# Fitting a helical minibinder to bacterial archease

The target, bacterial protein archease: MKKYELIDHTADIGIKVRGKSVGELFENAAYAMFDLIADLNRVKKREVLGVEIEGEGMDELLADWLRELLYKFNGERHLLKDFKIEEIDQKSLKARVRGEKLDLSRHSLKMEIKAVTYYGLEIKRTSEGWQAQVIFDV

The starting binder, 67 residues long: NLLYRVYYRALYELARDQHRALRRFDRAKKENGGEDSDEEYRRITEFFDRLFKELEDAFERALRAAQ

The two are predicted to dock like this:
Amino acid sequence: MKKYELIDHTADIGIKVRGKSVGELFENAAYAMFDLIADLNRVKKREVLGVEIEGEGMDELLADWLRELLYKFNGERHLLKDFKIEEIDQKSLKARVRGEKLDLSRHSLKMEIKAVTYYGLEIKRTSEGWQAQVIFDV
Amino acid sequence: NLLYRVYYRALYELARDQHRALRRFDRAKKENGGEDSDEEYRRITEFFDRLFKELEDAFERALRAAQ
């Protein structure tokens, strides 16, 4: 019997991502999140934005990485398609991301992602590199 | 739009605070376990659920006022 209640009546969506390095894993997670949001084939790389995140451990960094990018979309309307981790360790990351402002006459949105959740979040090393699972609230 | 930036920044900062609280709880639970940990988990989740709802309600009110 579960000792607590999660939001279990709303359909959530999850991704499983892989990378040969932890940087590649973060890049792929970001790409997957935006690929759920929109048809990225219609997105041009007109802008570059810098991202710097500080945190405690890879799980927290991964969540905050995705949350910052989700903020840039939901809050500032940056629709992103290219993600480059420049530096990453257990306490921080620096990255550049590329895309353009949302333009509903050209862009095709697929779904809304409200948040990156704590539950179900996992990141681990594998024999082939790195693997993560992320659950989104939609 | 400034309203969207304020709302989503607040939302994701609240999510980060929730994440940290639950992470600390889960680490403590692995070391201890028991009946008190179930009640504490409920307090954490109810606290953040209320804050998320209050934030969403405030945003909806602000959207209606700005139409």
């Amino acid at each position: 019997m579960k000792k607590y209640e999660l939001i279990d009546h709303t359909a959530d969506i999850g991704i499983k991502v892989r990378g040969k390095s932890v940087g590649e894993l973060f890049e792929n997670a970001a790409y997957a999140m935006f690929d759920l949001i929109a048809d990225l084939n219609r997105v041009k790389k007109r802008e570059v934005l810098g991202v710097e995140i500080e945190g405690e451990g890879m799980d927290e960094l991964l969540a905050d990485w995705l949350r910052e990018l989700l903020y840039k979309f939901n809050g500032e309307r940056h629709l992103l398609k290219d993600f480059k981790i420049e530096e990453i360790d257990q306490k921080s990351l620096k990255a550049r991301v590329r895309g353009e402002k949302l333009d509903l006459s050209r862009h095709s949105l697929k779904m809304e992602i409200k948040a990156v959740t704590y539950y179900g979040l996992e990141i681990k090393r594998t024999s082939e590199g790195w693997q993560a699972q992320v659950i989104f609230d939609v | 739009n400034l309203l969207y930036r304020v709302y989503y920044r607040a939302l994701y900062e609240l999510a980060r605070d929730q994440h940290r609280a639950l992470r600390r709880f889960d680490r403590a639970k692995k070391e201890n376990g028991g009946e008190d940990s179930d009640e504490e988990y409920r307090r954490i989740t109810e606290f953040f659920d209320r804050l998320f709802k209050e934030l969403e309600d405030a945003f909806e009110r602000a959207l209606r006022a700005a139409q």

The site on archease combines a helical stretch, from acidic Asp59 and Glu60 past Arg67 and Tyr71 to Glu76, with strand and loop residues including Lys114, Ala115 and Tyr118. The binder lays its first helix across this surface.

All structures and binding effects described here are computed predictions, not laboratory measurements. Every substitution is in the binder, and each trial is built on and compared with the best design so far.

## The edge by target Gly75 and Glu76

Trial 1. Binder Arg5 rests against target Gly75 and Glu76, while Arg42, in the binder's second helix, makes no steady contact. What do R5H and R42L do together?

Result: Predicted affinity is lower. His5 packs against target Tyr71 and hydrogen-bonds to it. Binder Tyr12 and His19 gain contact with target Arg67, but Tyr12 loses target Leu70, Tyr71 and Asn74. That disturbance may be the cost, though neither substitution is tested alone.

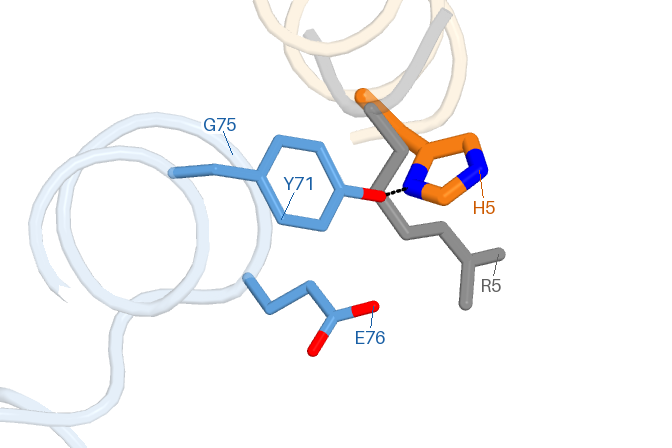
R5H beside target Tyr71, Gly75 and Glu76, with the old side chain gray, the new one orange and target residues blue. Throughout, dashed lines are the polar contacts of just the one model drawn; a bond that most other predictions lack is treated as absent in the text.

Trial 2. What if R5N alone replaces that same arginine?

Result: The variant comes out behind in the prediction. Asn5 only grazes target Tyr71, Gly75 and Glu76, and binder Tyr12 stops packing against target Lys114. Losing a steady hold on this edge probably matters.

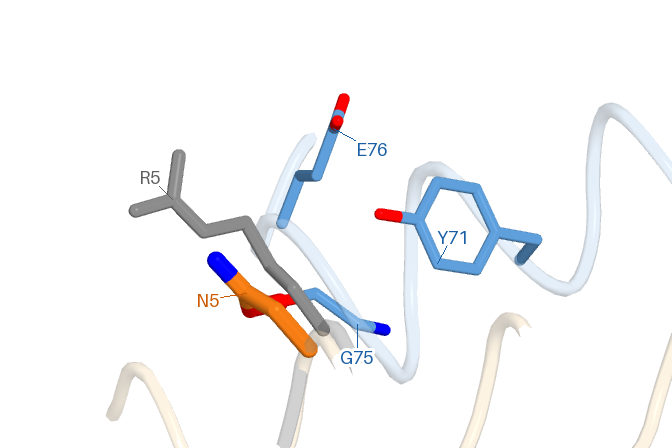
R5N near target Tyr71, Gly75 and Glu76.

## Along the binding face

Trial 3. Binder Tyr12 sits among target Leu70, Tyr71, Lys114 and Ala115, hydrogen-bonding to Asn74 and the Lys114 backbone. Binder Arg16 and Arg20 form salt bridges with target Asp64 and Glu60 respectively, and binder His19 touches target Tyr118. How does the combination Y12M, R16S, H19E and R20A fare?

Result: Predicted affinity is far lower, and the binder cannot be placed reliably. Removing an aromatic ring and two positive charges, while adding a negative charge near an acidic patch, offers several plausible causes that cannot be separated.

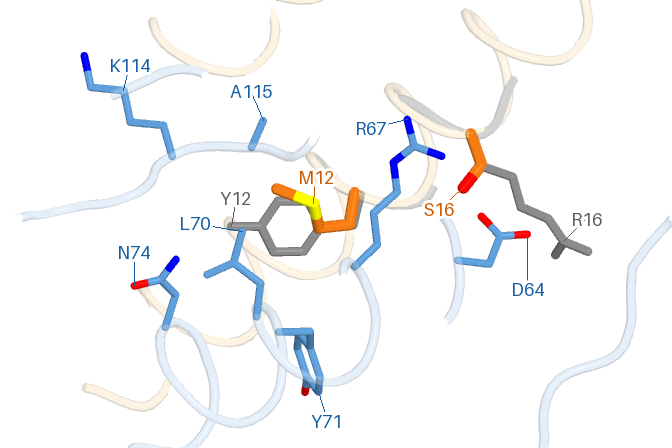
Y12M and R16S laid onto the earlier pose, with target Asp64, Arg67, Tyr71, Asn74 and Lys114.

Trial 4. Binder Asp26 hydrogen-bonds to target Tyr118. What is the effect of D26V?

Result: It is predicted to be neutral and is not kept. Val26 has no steady contact, while binder Tyr12 gains one with target Arg67. The hydrogen bond seems dispensable, perhaps because water can replace it.

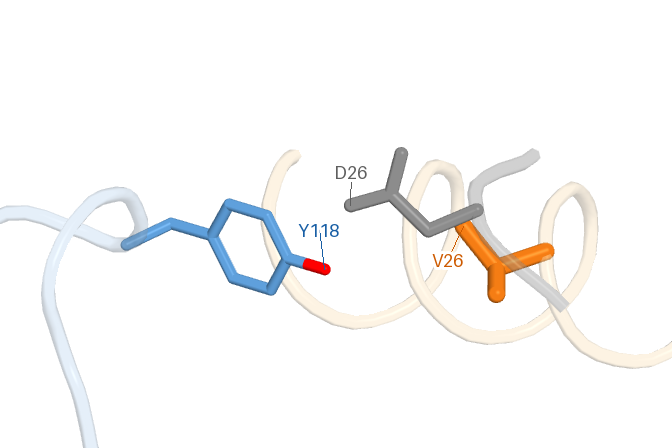
D26V beside target Tyr118.

Trial 5. Binder Tyr41, in the second helix, has no lasting contact with archease. What does Y41R do?

Result: Predicted affinity is about the same, and the substitution is set aside. Arg41 merely brushes target Tyr118, probably too lightly to matter.

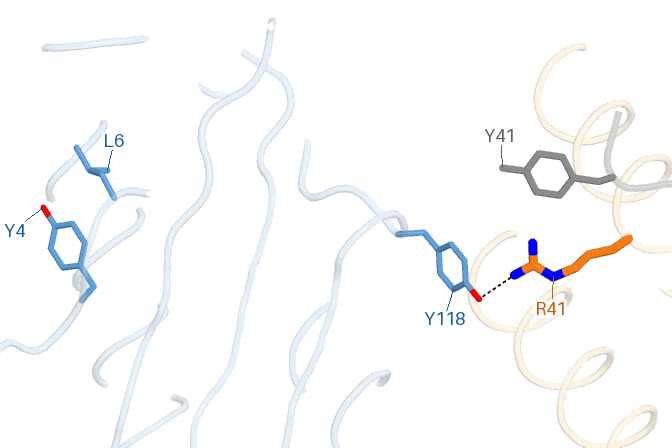
Y41R with target Tyr4, Leu6 and Tyr118.

Trial 6. Binder Leu22 and Asp26 both meet target Tyr118, binder Arg5 covers the Gly75 edge, and binder Tyr12 links target Asn74 and Lys114. What follows from R5N, Y12M, L22E and D26V?

Result: The set is predicted to be strongly deleterious, with no dependable binding arrangement. Alone, R5N is less damaging and D26V is neutral, so suspicion falls on Y12M, L22E or the combination.

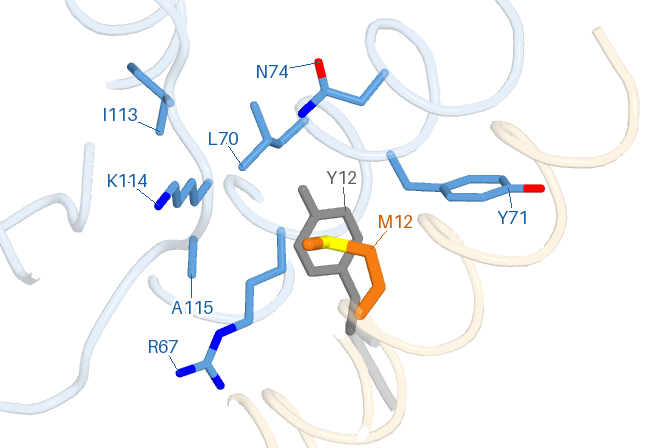
Y12M among target Arg67, Leu70, Tyr71, Asn74, Lys114 and Ala115.

Trial 7. Binder Tyr8 lies against target Tyr71, Asn74 and Gly75. How does Y8I compare?

Result: It comes out far behind in the prediction, and its position on the target is uncertain. Glycine leaves backbone exposed for a flat ring to cover, and the shorter, branched isoleucine probably cannot reproduce that fit.

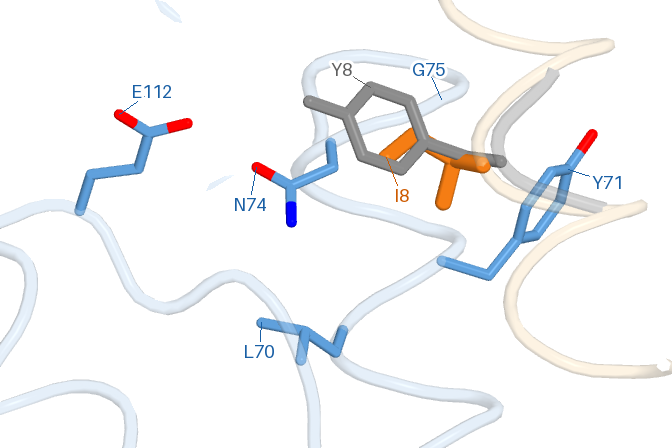
Y8I laid onto the earlier pose, near target Tyr71, Asn74 and Gly75.

Trial 8. Binder Arg20 pairs with target Glu60, and binder Leu22 leans on target Tyr118. What happens with R20Y and L22Y?

Result: Predicted affinity is much lower, and no trustworthy complex emerges. Tyrosine cannot supply the salt bridge, and a larger ring at binder position 22 might crowd target Tyr118. Either could be responsible.

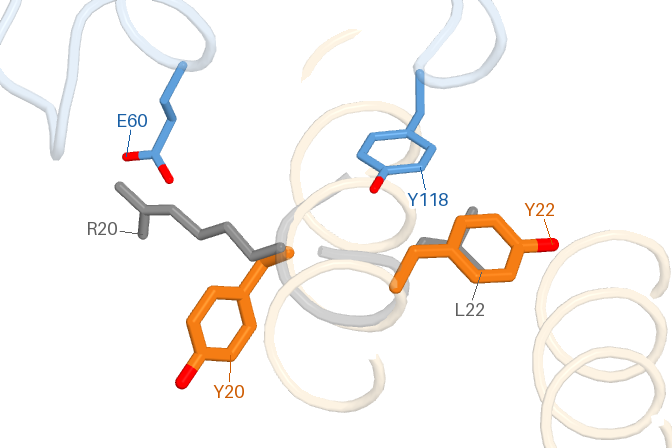
R20Y and L22Y laid onto the earlier pose, with target Glu60 and Tyr118.

Trial 9. Binder Arg23 forms salt bridges with target Asp59 and Glu60 and hydrogen-bonds to the backbone of target Glu56. Binder Tyr8 covers target Tyr71, Asn74 and Gly75. What do Y8H and R23A bring?

Result: The pair is predicted to be highly deleterious, leaving the binder without a reliable placement. A smaller, more polar ring and a deleted charge may loosen two separate parts of the helix. The starting binder remains the best design so far.

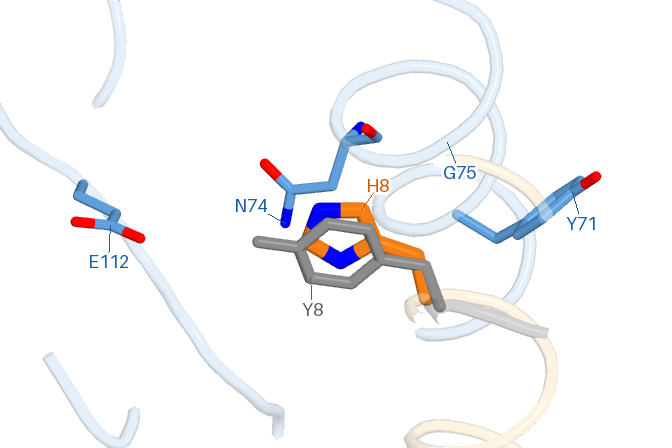
Y8H laid onto the earlier pose, beside target Tyr71, Asn74, Gly75 and Glu112.

## Around target Arg67

Trial 10. Binder Ala15 touches target Arg67, while binder Phe52 has no steady target contact. How do A15L and F52L perform?

Result: Predicted affinity is higher, and both substitutions are carried forward. Leu15 still meets target Arg67, binder Tyr12 now does too, and binder Leu11 reaches target Lys114. The larger side chain may help seat the helix, although its own contacts are faint in later models and F52L could contribute indirectly.

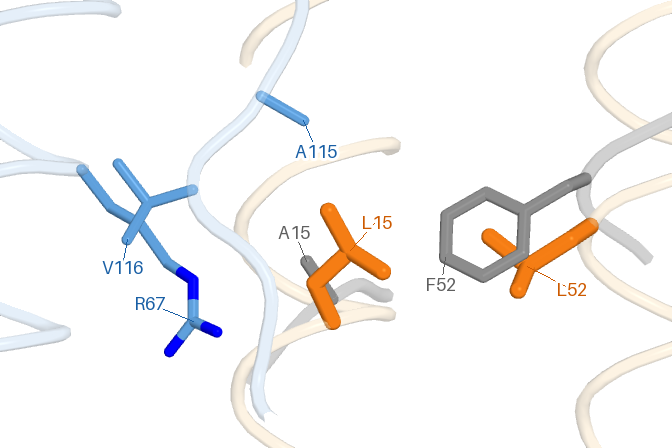
A15L and F52L with target Arg67, Ala115 and Val116.

Trial 11. In this design, binder His19 contacts target Glu60 and Tyr118. What does H19M change?

Result: The variant comes out ahead in the prediction and becomes the best design so far. Met19 keeps both contacts and adds target Ala63. Binder Arg23 gains target Tyr118, while binder Arg20 loses packing against target Glu60 but retains the salt bridge. Flexible, nonpolar methionine probably fills the space between the alanine and the tyrosine ring better than histidine does.

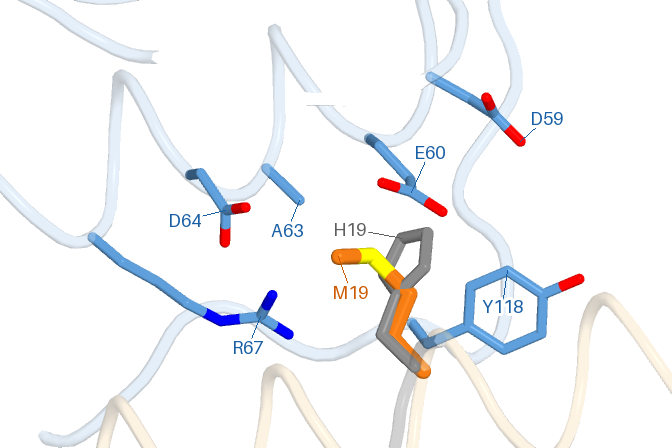
H19M amid target Glu60, Ala63, Arg67 and Tyr118.

## From target Glu76 across to Lys114

Trial 12. Binder Arg5 meets target Gly75 and Glu76, and binder Leu11 meets target Lys114. Binder Tyr12 nestles among target Arg67, Leu70, Tyr71 and Ala115, while binder Leu15 skims target Arg67, Ala115 and Val116. What comes of R5K, L11I, Y12H and L15V?

Result: Predicted affinity is far lower, with no well-defined pose. Each substitution looks conservative, but histidine lacks the reach of tyrosine's hydroxyl. Y12H is a likely cause, though it is not isolated here.

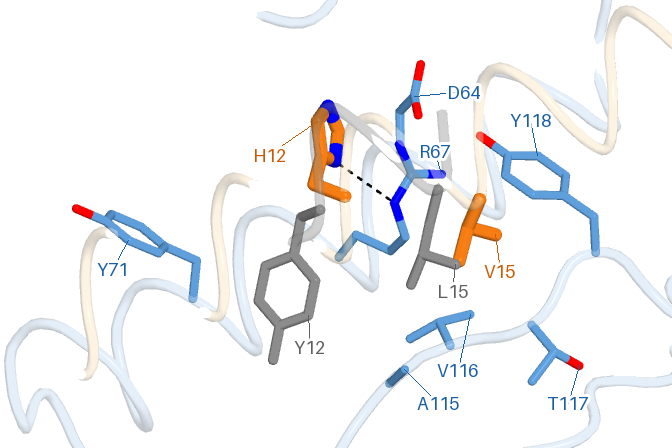
Y12H and L15V near target Arg67, Tyr71, Ala115 and Val116.

Trial 13. What does R5K do by itself, where the binder's arginine lies against target Gly75 and Glu76?

Result: It is predicted to be neutral and is not adopted here. Lys5 preserves both contacts, suggesting that one long, positive side chain can stand in for the other.

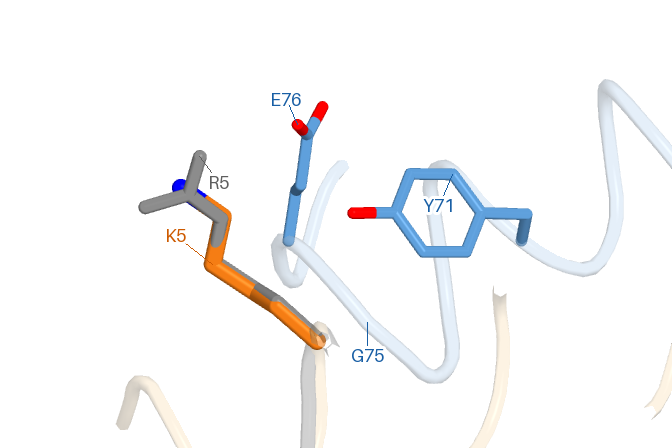
R5K with target Tyr71, Gly75 and Glu76.

Trial 14. Binder Leu15 lightly touches target Arg67, Ala115 and Val116, and binder Lys29 has no steady partner on the target. How do L15Y and K29A fare?

Result: The prediction is about level, so the pair is not kept. Tyr15 packs against target Arg67 and Ala115 and hydrogen-bonds to target Asp137. Binder Tyr8 gains target Gly75, but binder Leu11 loses target Lys114, so gains and losses may cancel.

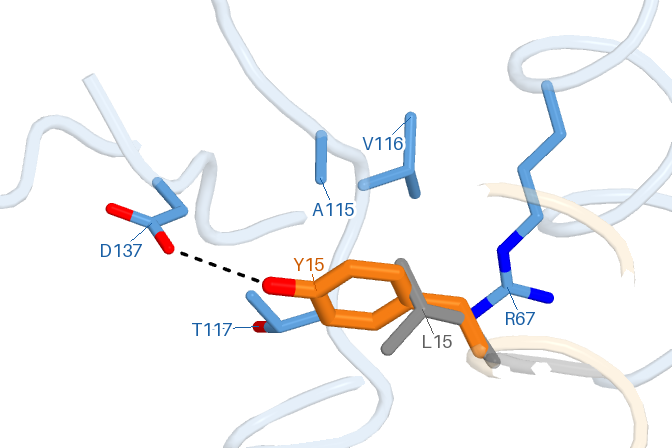
L15Y among target Arg67, Ala115, Val116, Thr117 and Asp137.

Trial 15. The binder's own Glu56, in its second helix, forms a salt bridge with target Lys114. What is the effect of E56D?

Result: Predicted affinity is essentially unchanged, and glutamate stays. Asp56 makes the same bridge, presumably because the flexible lysine accommodates a shorter acid.

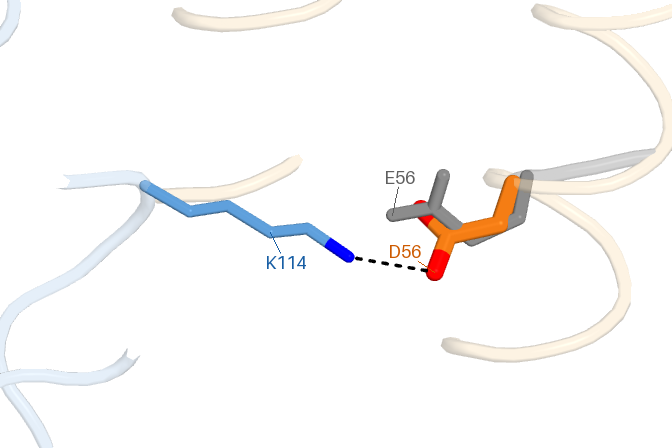
E56D beside target Lys114.

Trial 16. Binder Tyr12 packs among target Arg67, Leu70, Tyr71 and Ala115 and hydrogen-bonds to target Asn74 and the Lys114 backbone. What does Y12V do?

Result: It is predicted to be severely deleterious, and the binder has no reliable position. Valine can neither span that space nor make side-chain hydrogen bonds. This single substitution supports the inference that losing Tyr12 contributes to the outcomes of trials 3, 6 and 12.

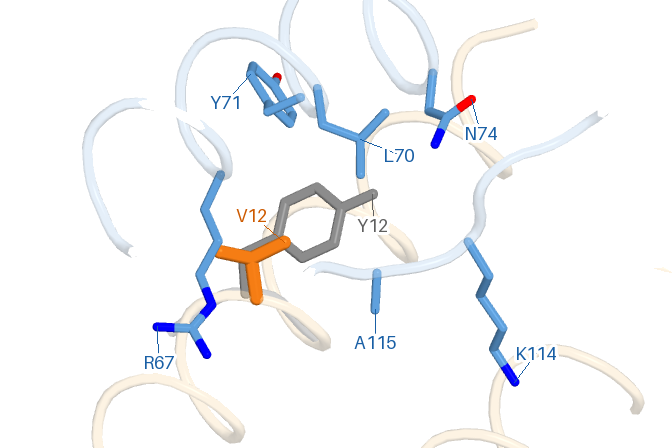
Y12V laid onto the earlier pose, with target Arg67, Leu70, Tyr71, Asn74, Lys114 and Ala115.

## The flanks and center of the site

Trial 17. Binder Arg5 lies on target Gly75 and Glu76, and binder Arg20 pairs with target Glu60. How do R5S and R20K compare?

Result: Together they are predicted to be neutral, and neither is retained. Ser5 contacts target Tyr71 and Gly75, while Lys20 maintains the salt bridge. Binder position 5 apparently needs neither length nor charge, provided some hold on target Gly75 or Glu76 remains.

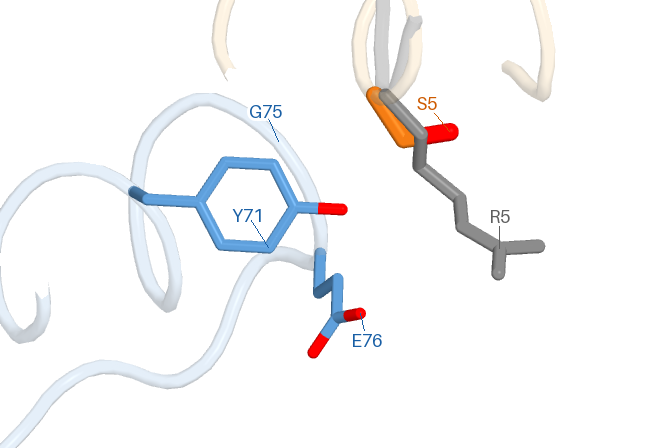
R5S near target Tyr71, Gly75 and Glu76.

Trial 18. Binder Arg5 occupies that same edge, and binder Leu15 grazes target Arg67, Ala115 and Val116. Binder Phe25 and the binder's loop residue Asp36 make no steady target contact. What results from R5K, L15Y, F25L and D36G?

Result: The combination is predicted to be beneficial, and all four are carried forward. Lys5 touches target Glu76. Tyr15 packs against target Arg67, Ala115 and Thr117 and hydrogen-bonds to target Asp137. Binder Tyr8, Tyr12 and Met19 gain packing against target Gly75, Lys114 and Arg67 respectively.

R5K and L15Y each appear in an earlier neutral trial, so neither can take the credit alone. Leu25 and Gly36 stay off the target but might adjust how the binder's helices sit, letting Tyr15 fit without costing binder Leu11 its contact.

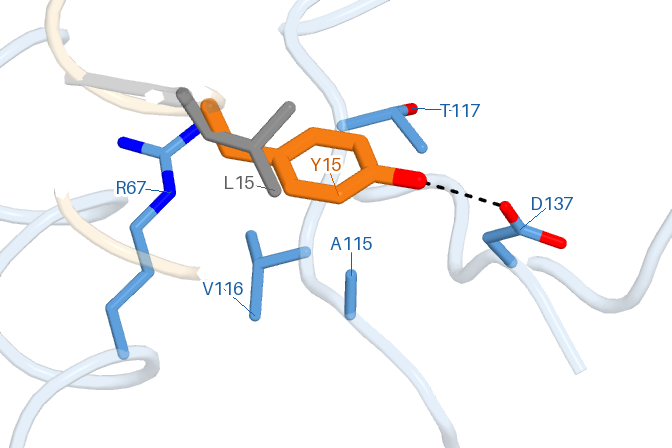
L15Y with target Arg67, Ala115, Val116, Thr117 and Asp137.

Trial 19. Binder Tyr4 brushes target Asn74 and Gly75, and binder Tyr8 covers both along with target Tyr71. Binder Lys5 touches target Glu76, and binder Arg20 pairs with target Glu60. What do Y4F, K5Y, Y8W and R20K do?

Result: The variant comes out behind in the prediction and is dropped. Phe4 has no steady contact, Tyr5 packs against and hydrogen-bonds to target Tyr71, and Trp8 adds target Lys114. Lys20 keeps the salt bridge, and binder Leu22 gains target Tyr119. However, binder Arg9 loses its bridge to target Glu68, and binder Tyr12 loses target Leu70 and Asn74. As in trial 1, a ring at binder position 5 accompanies disruption of Tyr12, suggesting that new contacts displace more valuable ones, though no single cause is isolated.

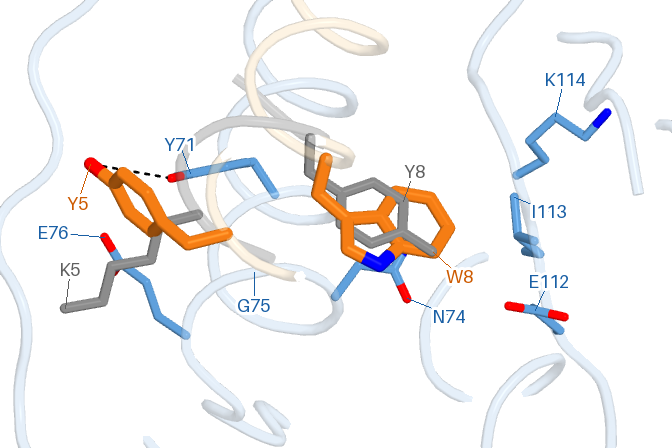
Y8W and K5Y beside target Tyr71, Asn74, Gly75, Glu76 and Lys114.

## The whole interface

The best design overall comes from trial 18. It carries R5K, A15Y, H19M, F25L, D36G and F52L, and its predicted affinity is far higher than that of the starting binder, with a confidently modelled interface.

Its sequence: NLLYKVYYRALYELYRDQMRALRRLDRAKKENGGEGSDEEYRRITEFFDRLLKELEDAFERALRAAQ

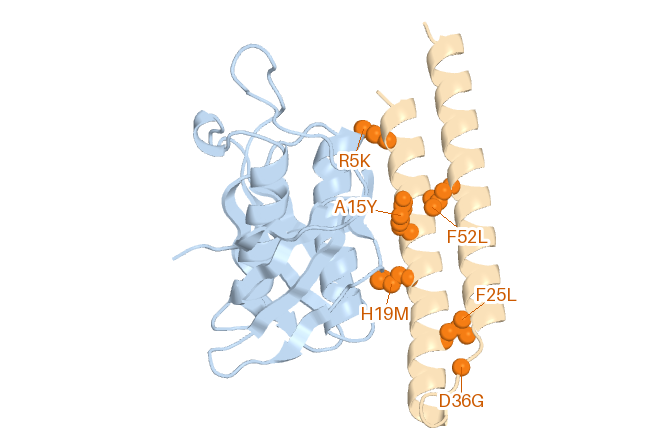
The final complex, with archease pale blue, the binder pale orange and side chains that differ from the start as orange spheres.

The predictions favor a helix anchored by tyrosines at binder positions 8 and 12. The first covers target Tyr71, Asn74 and Gly75, and the second joins target Asn74 to the Lys114 backbone. In the center, they favor a flexible, nonpolar methionine at binder position 19, against target Ala63 and Tyr118. A tyrosine at binder position 15 reaches target Asp137, although it comes out ahead only in combination.

The target's acidic Asp59, Glu60, Asp64 and Glu68 are met by binder arginines 9, 16, 20 and 23, with lysine apparently acceptable at 20. There is more freedom at binder positions 26 and 41, and either acid serves at 56. Binder position 5 accepts arginine, lysine or, in the pairing tested, serine.

The predictions argue against smaller side chains at binder positions 8 and 12 and against asparagine at 5. Less certainly, since the evidence comes from combined substitutions, they also disfavor rings at position 5, replacing binder Leu22 with glutamate or tyrosine, and stripping positive charge from the face that meets the acidic patch.